# Mutating a helical minibinder against a Letharia gamma-glutamylcyclotransferase

The starting design was a 65-residue minibinder with two helices, the first of which lay across its target, a putative gamma-glutamylcyclotransferase from Letharia. All structures and outcomes here are model predictions, and none has been checked by experiment.

Target sequence: MAPNLLSGEEVYGQPIHRQYSTDTFPRPYFFYGSLMDPQRLSEILRSDIKHLPSLRSAHTIGYRCKLWGPYPALVYAPDAVTHGMVLEMQDEKQVERLQHYETSNYRVQACTLRFEDGSEARGETFMWDGEEGELREGSFDLKAWQSLEYGGHAVHGDITGAWQAEVPT

Starting design: NELSPEELDDARQDAIITLTRMAEYTQQRISFSLSSGDTSEENRQKIIENIELLKEIKALLEILQ

The two are predicted to dock like this:
């Protein structure tokens, strides 16, 4: 009997390429670039930041972050982790708005999320879907990006430290 | 039959978001192609096509904004 190419099962060491997700909400989405910025995320989702669910620090397993020029891009790397932020999408409209922002250079990919408390969840992220030969080594710096985008002025939540600043002890 | 004012504004905002990001990505592809060291006719034509695409995207953005 021929192998079943439509199994839907994740192959060991490689994430499934399928954009398939459940029809249920909320869905955790993992961000590792400009969407970690609360102001940008609020703008793209067209939601007031105070009405969004809490962003949670997390990492995803089996992906590493590279750069496409100034843009971060996840690629498959079975022994790697990438740190970022998770927000639960509440409906399909929010997912559609993210896809408009990421365009066709990225695709939705299922991922494993690990949170700071040690818990795990299944979620989704935007994986690079362009030519890998255009990627180079490097890292995304959210504060540098915010400085270029906003001239270094306050980002929503920046003064409070809720989204990105560490509270010193 | 006709889109409501809200539906029209939503579609306009979706288009602005997508076109803005496409312009940024087209600029990045131009930059990559120029710095690649590739002197082929194929690469030169890709640069030309992306420059024309960028002009079209910016014209559409000006209409929508």
């Amino acid at each position: 009997m021929a192998p079943n190419l439509l199994s839907g099962e994740e192959v060991y060491g490689q994430p499934i390429h399928r954009q398939y997700s459940t029809d249920t909400f909320p869905r955790p989405y993992f961000f590792y670039g400009s969407l970690m910025d609360p102001q940008r995320l609020s703008e793209i989702l067209r939601s007031d930041i105070k009405h969004l669910p809490s962003l949670r620090s997390a990492h995803t397993i089996g992906y590493r972050c590279k750069l496409w020029g100034p843009y971060p891009a996840l690629v498959y790397a079975p022994d790697a982790v990438t740190h970022g932020m998770v927000l639960e999408m509440q409906d399909e409209k929010q997912v559609e708005r993210l896809q408009h922002y990421e365009t066709s250079n990225y695709r939705v990919q299922a991922c494993t999320l690990r949170f700071e408390d040690g818990s795990e969840a299944r979620g989704e992220t935007f994986m690079w879907d362009g030519e890998e030969g255009e990627l180079r080594e490097g890292s995304f710096d959210l504060k540098a990006w915010q400085s270029l985008e906003y001239g270094g002025h306050a980002v929503h939540g920046d003064i409070t430290g809720a989204w990105q600043a560490e509270v010193p002890t | 039959n006709e889109l409501s004012p809200e539906e029209l504004d939503d579609a306009r905002q979706d288009a602005i978001i997508t076109l803005t990001r496409m312009a940024e990505y087209t600029q990045q592809r131009i930059s990559f192609s120029l710095s690649s060291g590739d002197t082929s006719e194929e690469n030169r034509q890709k640069i030309i096509e992306n420059i024309e695409l960028l002009k079209e995207i910016k014209a559409l953005l000006e209409i929508l904004q």

Near the beginning of helix 1, binder D10 formed salt bridges with target R46, K93 and R97, while binder Q13 and D14 also met R46. In the middle, binder I17 rested on target I44 and Y101, and binder T18 and R21 hydrogen-bonded to the backbone of target H100 and Y101, respectively. Farther along, binder Y25, Q28 and R29 gathered around target W68, and binder R29 and F32 reached target E134.

Each trial applied mutations to the incumbent, the best design up to that point, and was compared with it.

## Trial 1: D10Y+T18A+M22S+Y25A

Binder D10 had paired with the target's basic cluster, T18 had bonded to target H100, M22 had grazed target T103, and Y25 had lain against target W68, Y71, T103, N105 and Y106. The combination was predicted to diminish binding.

Y10 still touched target R46 but had no salt bridges, A18 lost the hydrogen bond, S22 remained marginal, and A25 reached only target W68. Losses of both charge pairing and packing probably mattered, though their shares could not be separated.

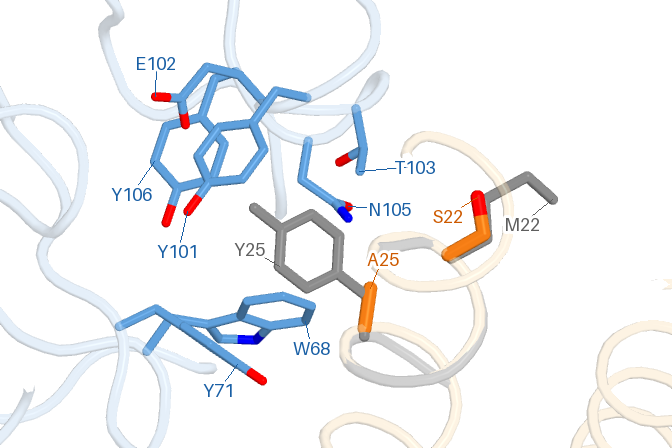
Y25A and M22S near target W68, Y71, T103 and N105, with old side chains gray, new ones orange and target residues blue. Dashes in these pictures mark polar contacts in a single prediction; a bond that most other predictions lack is treated as absent in the text.

## Trial 2: R29N

Binder R29 had leaned on target W68, hydrogen-bonded to N105 and formed a salt bridge with E134. Predicted affinity decreased with asparagine.

N29 made no lasting contact, and the pose shifted. Some contacts appeared elsewhere, but binder D10 lost target R97 and binder T18 lost its bond to H100. Asparagine was probably too short to cover the tryptophan.

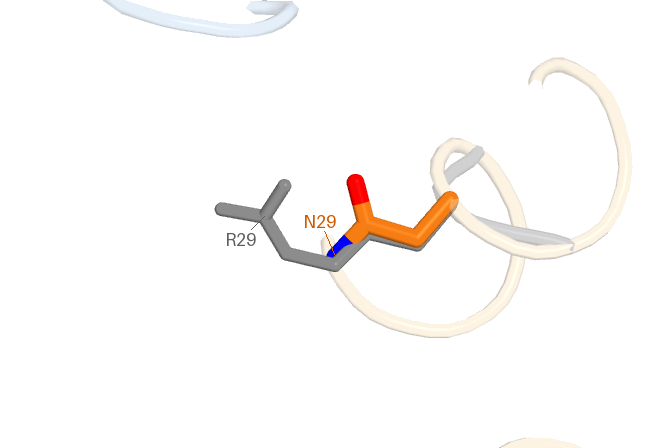
R29N, with the old binder overlaid on the new pose and no target residue near enough to draw.

## Trial 3: L53K

Binder L53, on helix 2, had no persistent contact with the target. The lysine variant outperformed the incumbent in silico and replaced it.

K53 did not engage the target either, and binder R21 stopped packing against target Y71 and T103. The contacts did not explain the gain.

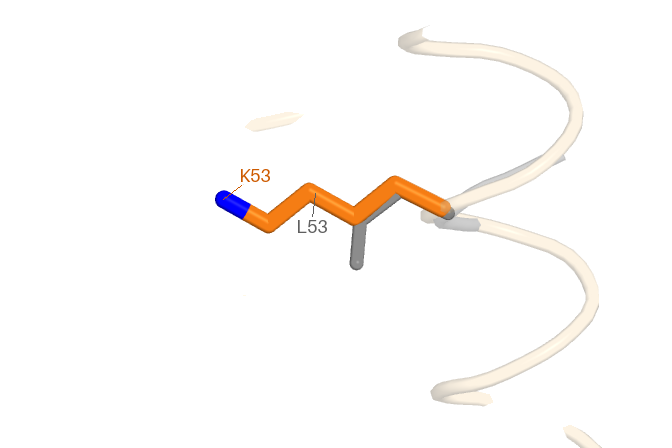
L53K, with the old binder overlaid on the new pose and no target residue within drawing range.

## Trial 4: Y25W

In the incumbent, binder Y25 sat against target W68, Y71, T103 and N105. Tryptophan was expected to enhance affinity, and it was carried forward.

W25 kept W68, Y71 and N105 and exchanged T103 for Y106. Binder F32 also moved from target E134 onto W68 and G69. The broader ring may have suited this aromatic patch, and the new position of F32 may have helped too.

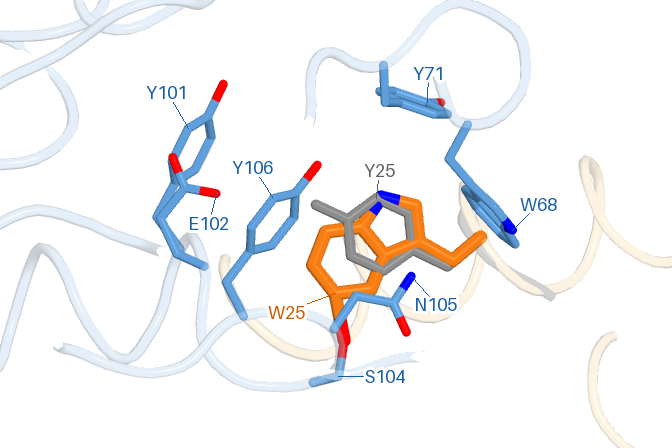
Y25W beside target W68, Y71, N105 and Y106.

## Trial 5: F32Y

Binder F32 now rested on target W68 and G69. Adding a hydroxyl gave a design that was inferior by the score, and phenylalanine stayed.

Y32 lay against target E134 instead. The more polar ring may have been drawn toward the carboxylate at the expense of nonpolar packing.

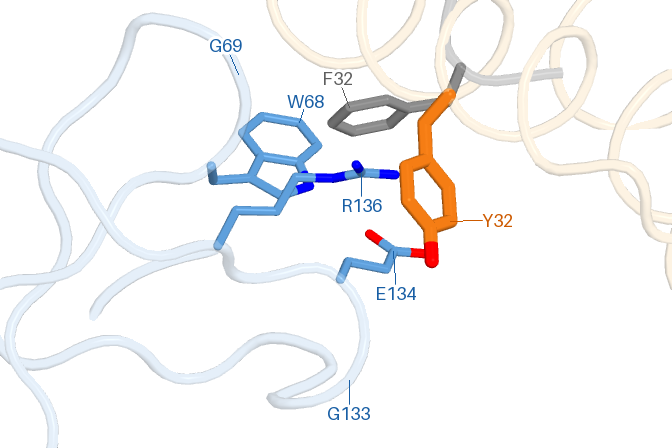
F32Y among target W68, G69 and E134.

## Trial 6: I17R+M22F+Q28K+R29N

Binder I17 had touched target I44, H100 and Y101, while M22 had no regular partner. Binder Q28 had lain on target W68, P70 and Y71, and R29 had met W68 and E134. Together the mutations were predicted to diminish binding sharply.

No reliable pose emerged. R29N had already been unfavorable alone, and placing charges on the largely nonpolar surfaces under positions 17 and 28 could have added to the cost.

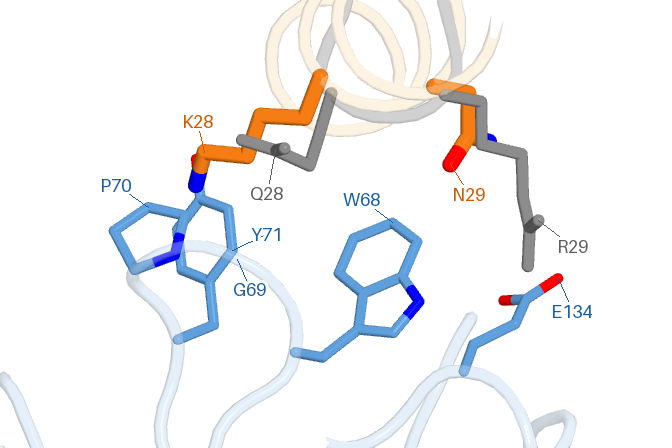
Q28K and R29N, overlaid on the earlier design's pose, near target W68, P70, Y71 and E134.

## Trial 7: R21E

Binder R21 had packed against target Y101 and hydrogen-bonded to its backbone. With the charge reversed, predicted affinity fell steeply.

The binder adopted a different pose, in which E21 paired with target R46 and R97. Glutamate cannot donate a hydrogen bond to a backbone carbonyl, and its attraction to the basic cluster may have pulled the helix out of register.

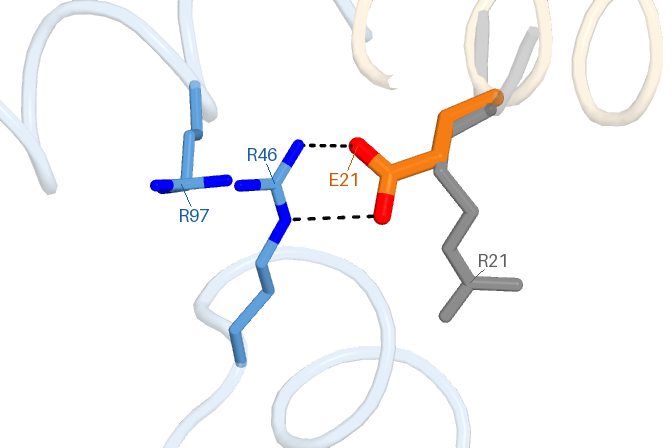
R21E with target R46 and R97, the old binder overlaid on the new pose.

## Trial 8: D14N+M22Q+W25F+K58E

Binder D14 had formed a salt bridge with target R46 and leaned on H100, and W25 had covered target W68, Y71, N105 and Y106. Binder M22 and K58 had no consistent partners. This set was superior by the score and became the incumbent.

N14 hydrogen-bonded to R46 and kept H100. F25 retained most of the aromatic patch, taking T103 in place of Y106. Q22 only brushed target T103, and E58 stayed clear of the target. A neutral amide and a smaller ring were evidently acceptable, but this trial alone could not assign the gain.

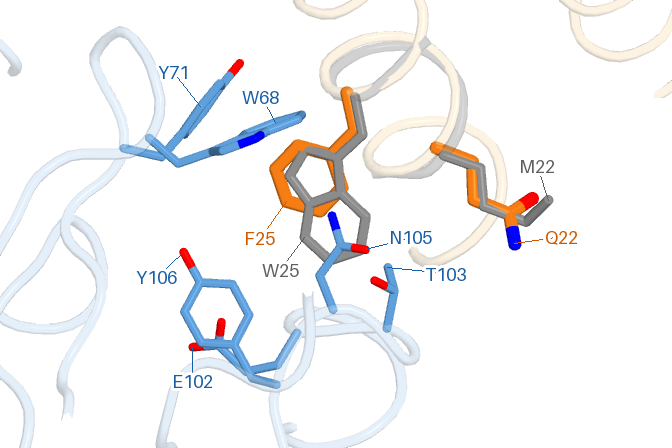
W25F and M22Q near target W68, Y71, T103 and N105, the old binder overlaid on the new pose.

## Trial 9: R29H

By this stage binder R29 touched only target W68. Histidine was expected to reduce affinity.

H29 still met W68, but the pose moved. Binder E24 gained packing on target Y71, while binder Q13, F25 and Q28 lost target R46, N105 and W68, respectively. A short, rigid ring may have reached the tryptophan only by displacing the helix.

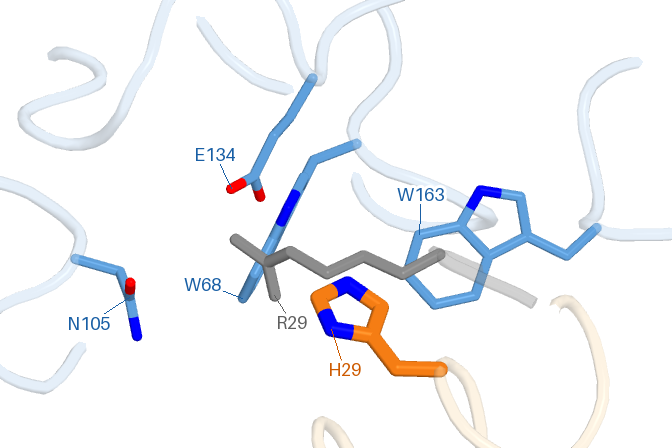
R29H with target W68, N105, E134 and W163.

## Trial 10: D10I

Binder D10 had been salt-bridged to target R46, K93 and R97. The isoleucine variant underperformed by a wide margin in silico.

The model could not place it with confidence. As a lone mutation, this was good evidence for the importance of D10, most likely because a hydrocarbon side chain offers the clustered positive charges no partner.

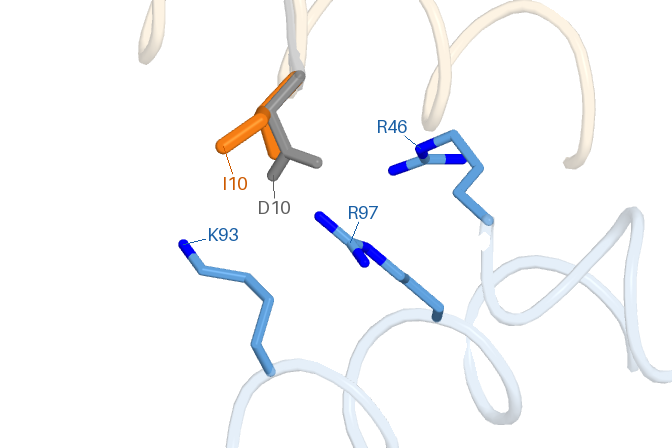
D10I, overlaid on the earlier design's pose, facing target R46, K93 and R97.

## Trial 11: Q27I

Binder Q27 lay on helix 1 without a stable target contact. Predicted affinity was essentially unchanged by isoleucine, and the incumbent was kept.

I27 found no partner either, so the added hydrophobic surface apparently went unused.

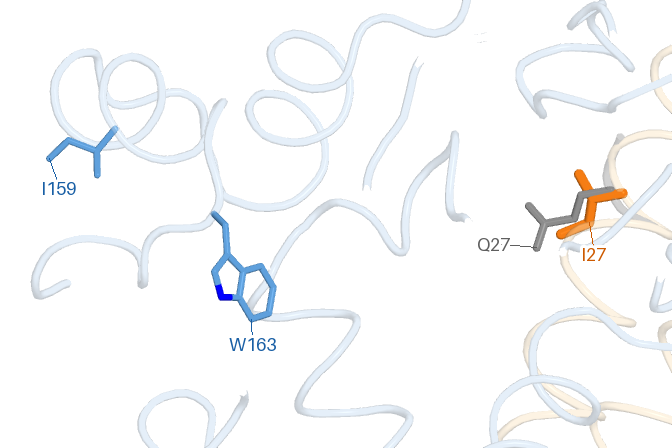
Q27I with target I159 and W163.

## Trial 12: R44K

Binder R44, on helix 2, had not held any contact with the target. The lysine variant was about level by the score and was not adopted.

K44 likewise stayed free. Little effect was to be expected from a swap that preserved charge outside the interface.

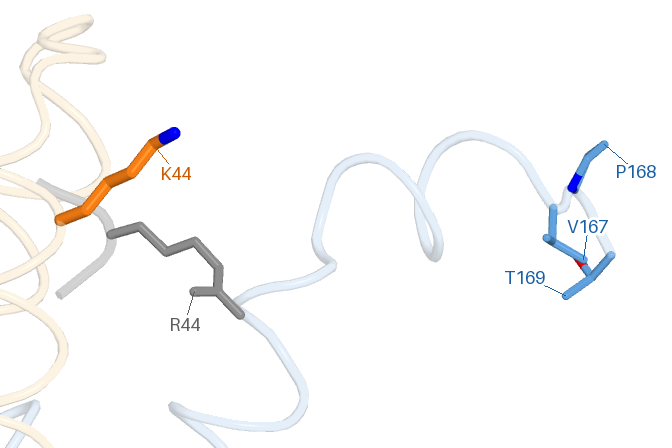
Binder R44K with target V167, P168 and T169.

## Trial 13: I17K+F25A+L34A+L54I

Binder I17 had rested on target I44 and Y101, and F25 on target W68, Y71, T103 and N105. Binder L34 and L54 had no sustained target contacts. A large drop in affinity was predicted.

The variant had no dependable pose. Charging one nonpolar anchor while truncating another was a plausible cause, although the leucine replacements might also have disturbed the binder's fold.

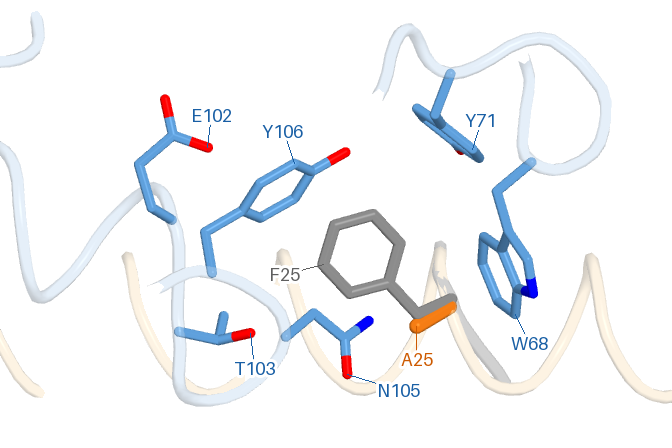
F25A, overlaid on the earlier design's pose, near target W68, Y71, T103 and N105.

## Trial 14: R29Y

The incumbent's R29 lay against target W68. Tyrosine in its place was predicted to diminish binding.

Y29 kept that contact and binder F25 gained target Y106, but the pose shifted, as it had with asparagine and histidine. The contacts showed no obvious loss. Arginine's reach, flexibility or charge may have helped seat this end of the helix.

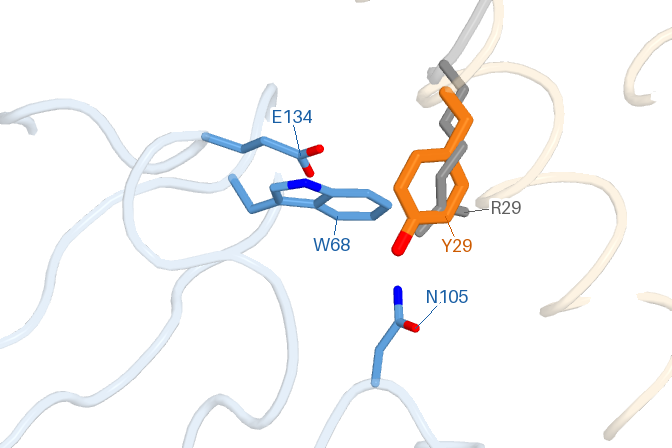
R29Y beside target W68, N105 and E134.

## Trial 15: Q22L+F25I+Q27V+F32Y

Binder Q22 had skimmed target T103, and Q27 had been free. Binder F25 had covered target W68, Y71, T103 and N105, with F32 on W68 and G69. The variant underperformed in silico.

L22 and V27 added no real contact. In a shifted pose, I25 met target W68, Y71 and W163, and Y32 moved to target W163 and Q164. Binder Q28 and R29 left W68, while binder D10 and R21 approached like charges, target E96 and R40. Looser packing around W68 and electrostatic repulsion probably both contributed, and F32Y had already been unfavorable alone.

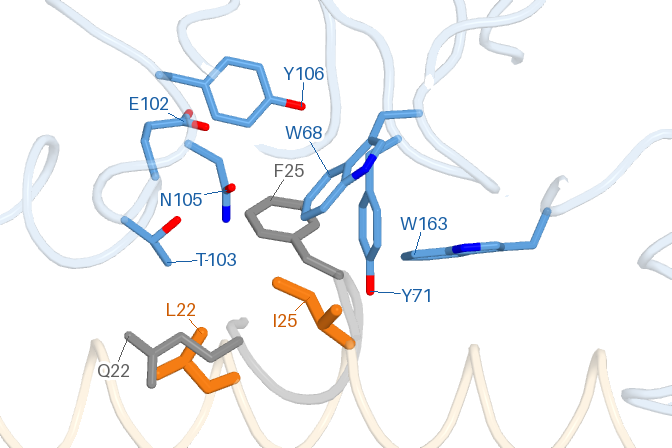
F25I and Q22L near target W68, Y71, T103 and W163.

## Trial 16: S31F

Binder S31 had no regular contact with the target. Phenylalanine was expected to leave affinity about the same, so serine remained.

F31 formed no lasting contact despite its size, suggesting that this position faced away from the useful surface.

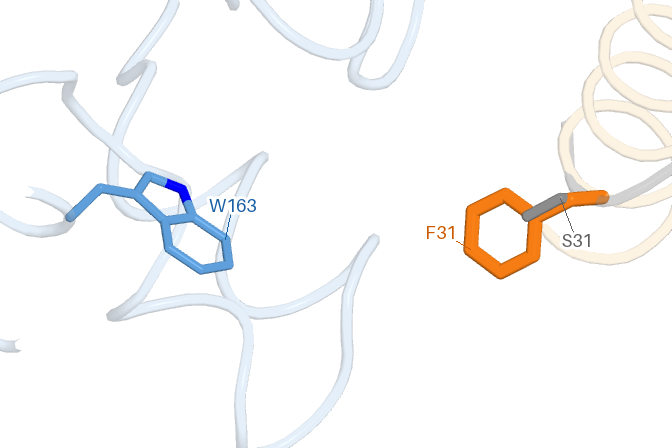
S31F with target W163.

## Trial 17: D10P+E24D+F32Y+I48V

Binder D10 had paired with target R46, K93 and R97, E24 had hydrogen-bonded to target Y71, and F32 had packed on W68 and G69. Binder I48 had no steady partner on the target. Predicted affinity decreased greatly.

No convincing pose was found. Proline removed the charge at position 10 and could also have distorted the helix. That made it the leading suspect, though the shorter D24 and the previously unfavorable Y32 may have contributed.

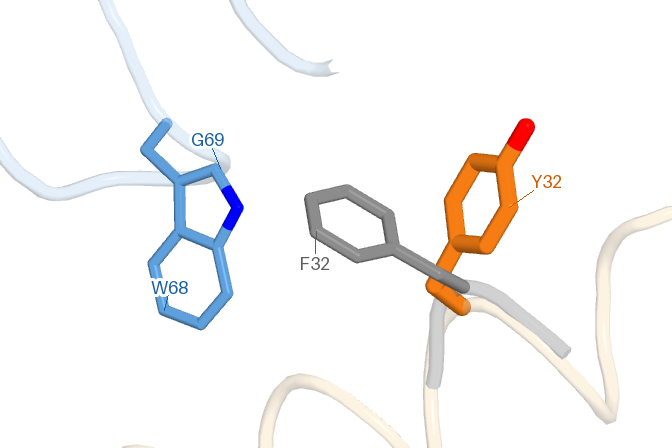
F32Y, overlaid on the earlier design's pose, next to target W68 and G69.

## Trial 18: N14D

Binder N14 had hydrogen-bonded to target R46 and leaned on H100. Restoring the original aspartate was expected to reduce affinity, and asparagine was retained.

D14 formed salt bridges with target R46 and K93 and kept H100. Farther along, binder F25 gained target Y106 and binder R29 bonded to N105, but binder Q28 lost P70 and F32 slid from W68 and G69 to E134. The extra charge pairing may have come at the cost of packing at the far end. This reversal suggested that D14N had contributed to the gain in trial 8.

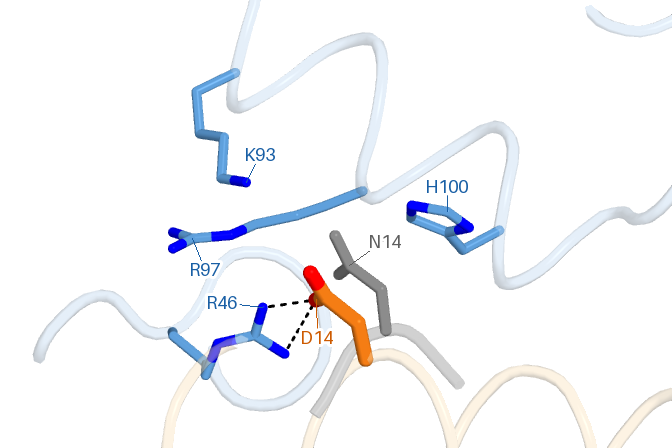
N14D with target R46, K93, R97 and H100.

## The final design

The best design was the one from trial 8, carrying D14N+M22Q+Y25F+L53K+K58E relative to the start. It far outperformed the starting design in silico, and its interface was predicted with confidence.

Final sequence: NELSPEELDDARQNAIITLTRQAEFTQQRISFSLSSGDTSEENRQKIIENIEKLKEIEALLEILQ

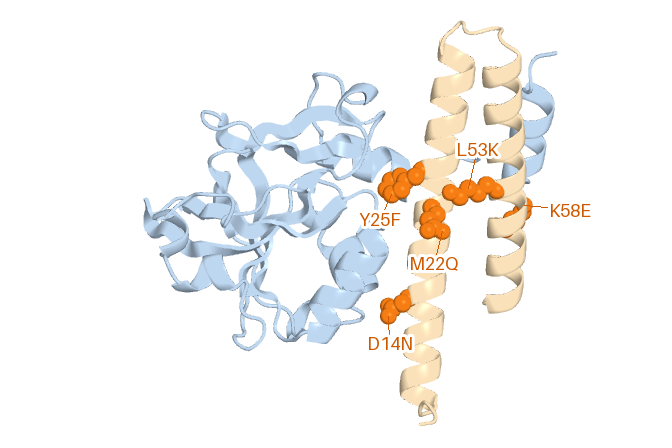
The whole final complex, with the target pale blue, the binder pale orange and side chains that differ from the start as orange spheres.

## What this target wants from a binder

The predictions favored a helix linking the target's basic cluster to its aromatic patch. At the basic end, they favored aspartate at binder position 10, facing target R46, K93 and R97, with Q13 against R46 and a neutral asparagine at 14. In the middle, the best design used nonpolar I17 on target I44 and Y101, T18 to hydrogen-bond with H100, and R21 to bond with the Y101 backbone. Positions 17 and 18 were changed only in combinations, so their requirements were less certain.

At the aromatic end, the predictions favored a ring at binder position 25 against target W68 and Y71. Tryptophan outperformed tyrosine, and phenylalanine served in the best design, though it was never tested alone. They also favored arginine at 29 and phenylalanine at 32 against W68, with binder Q28 packing alongside and E24 bonding to target Y71.

The changes to avoid, by these predictions, were removing the charge at 10, reversing it at 21, replacing R29 with asparagine, histidine or tyrosine, and adding a hydroxyl at 32. Combinations that put a positive charge at 17 or removed the ring at 25 also fared poorly. Hydrophobic substitutions at 27 or 31 brought no predicted benefit, and added salt bridges did not help when packing elsewhere or the pose itself was lost.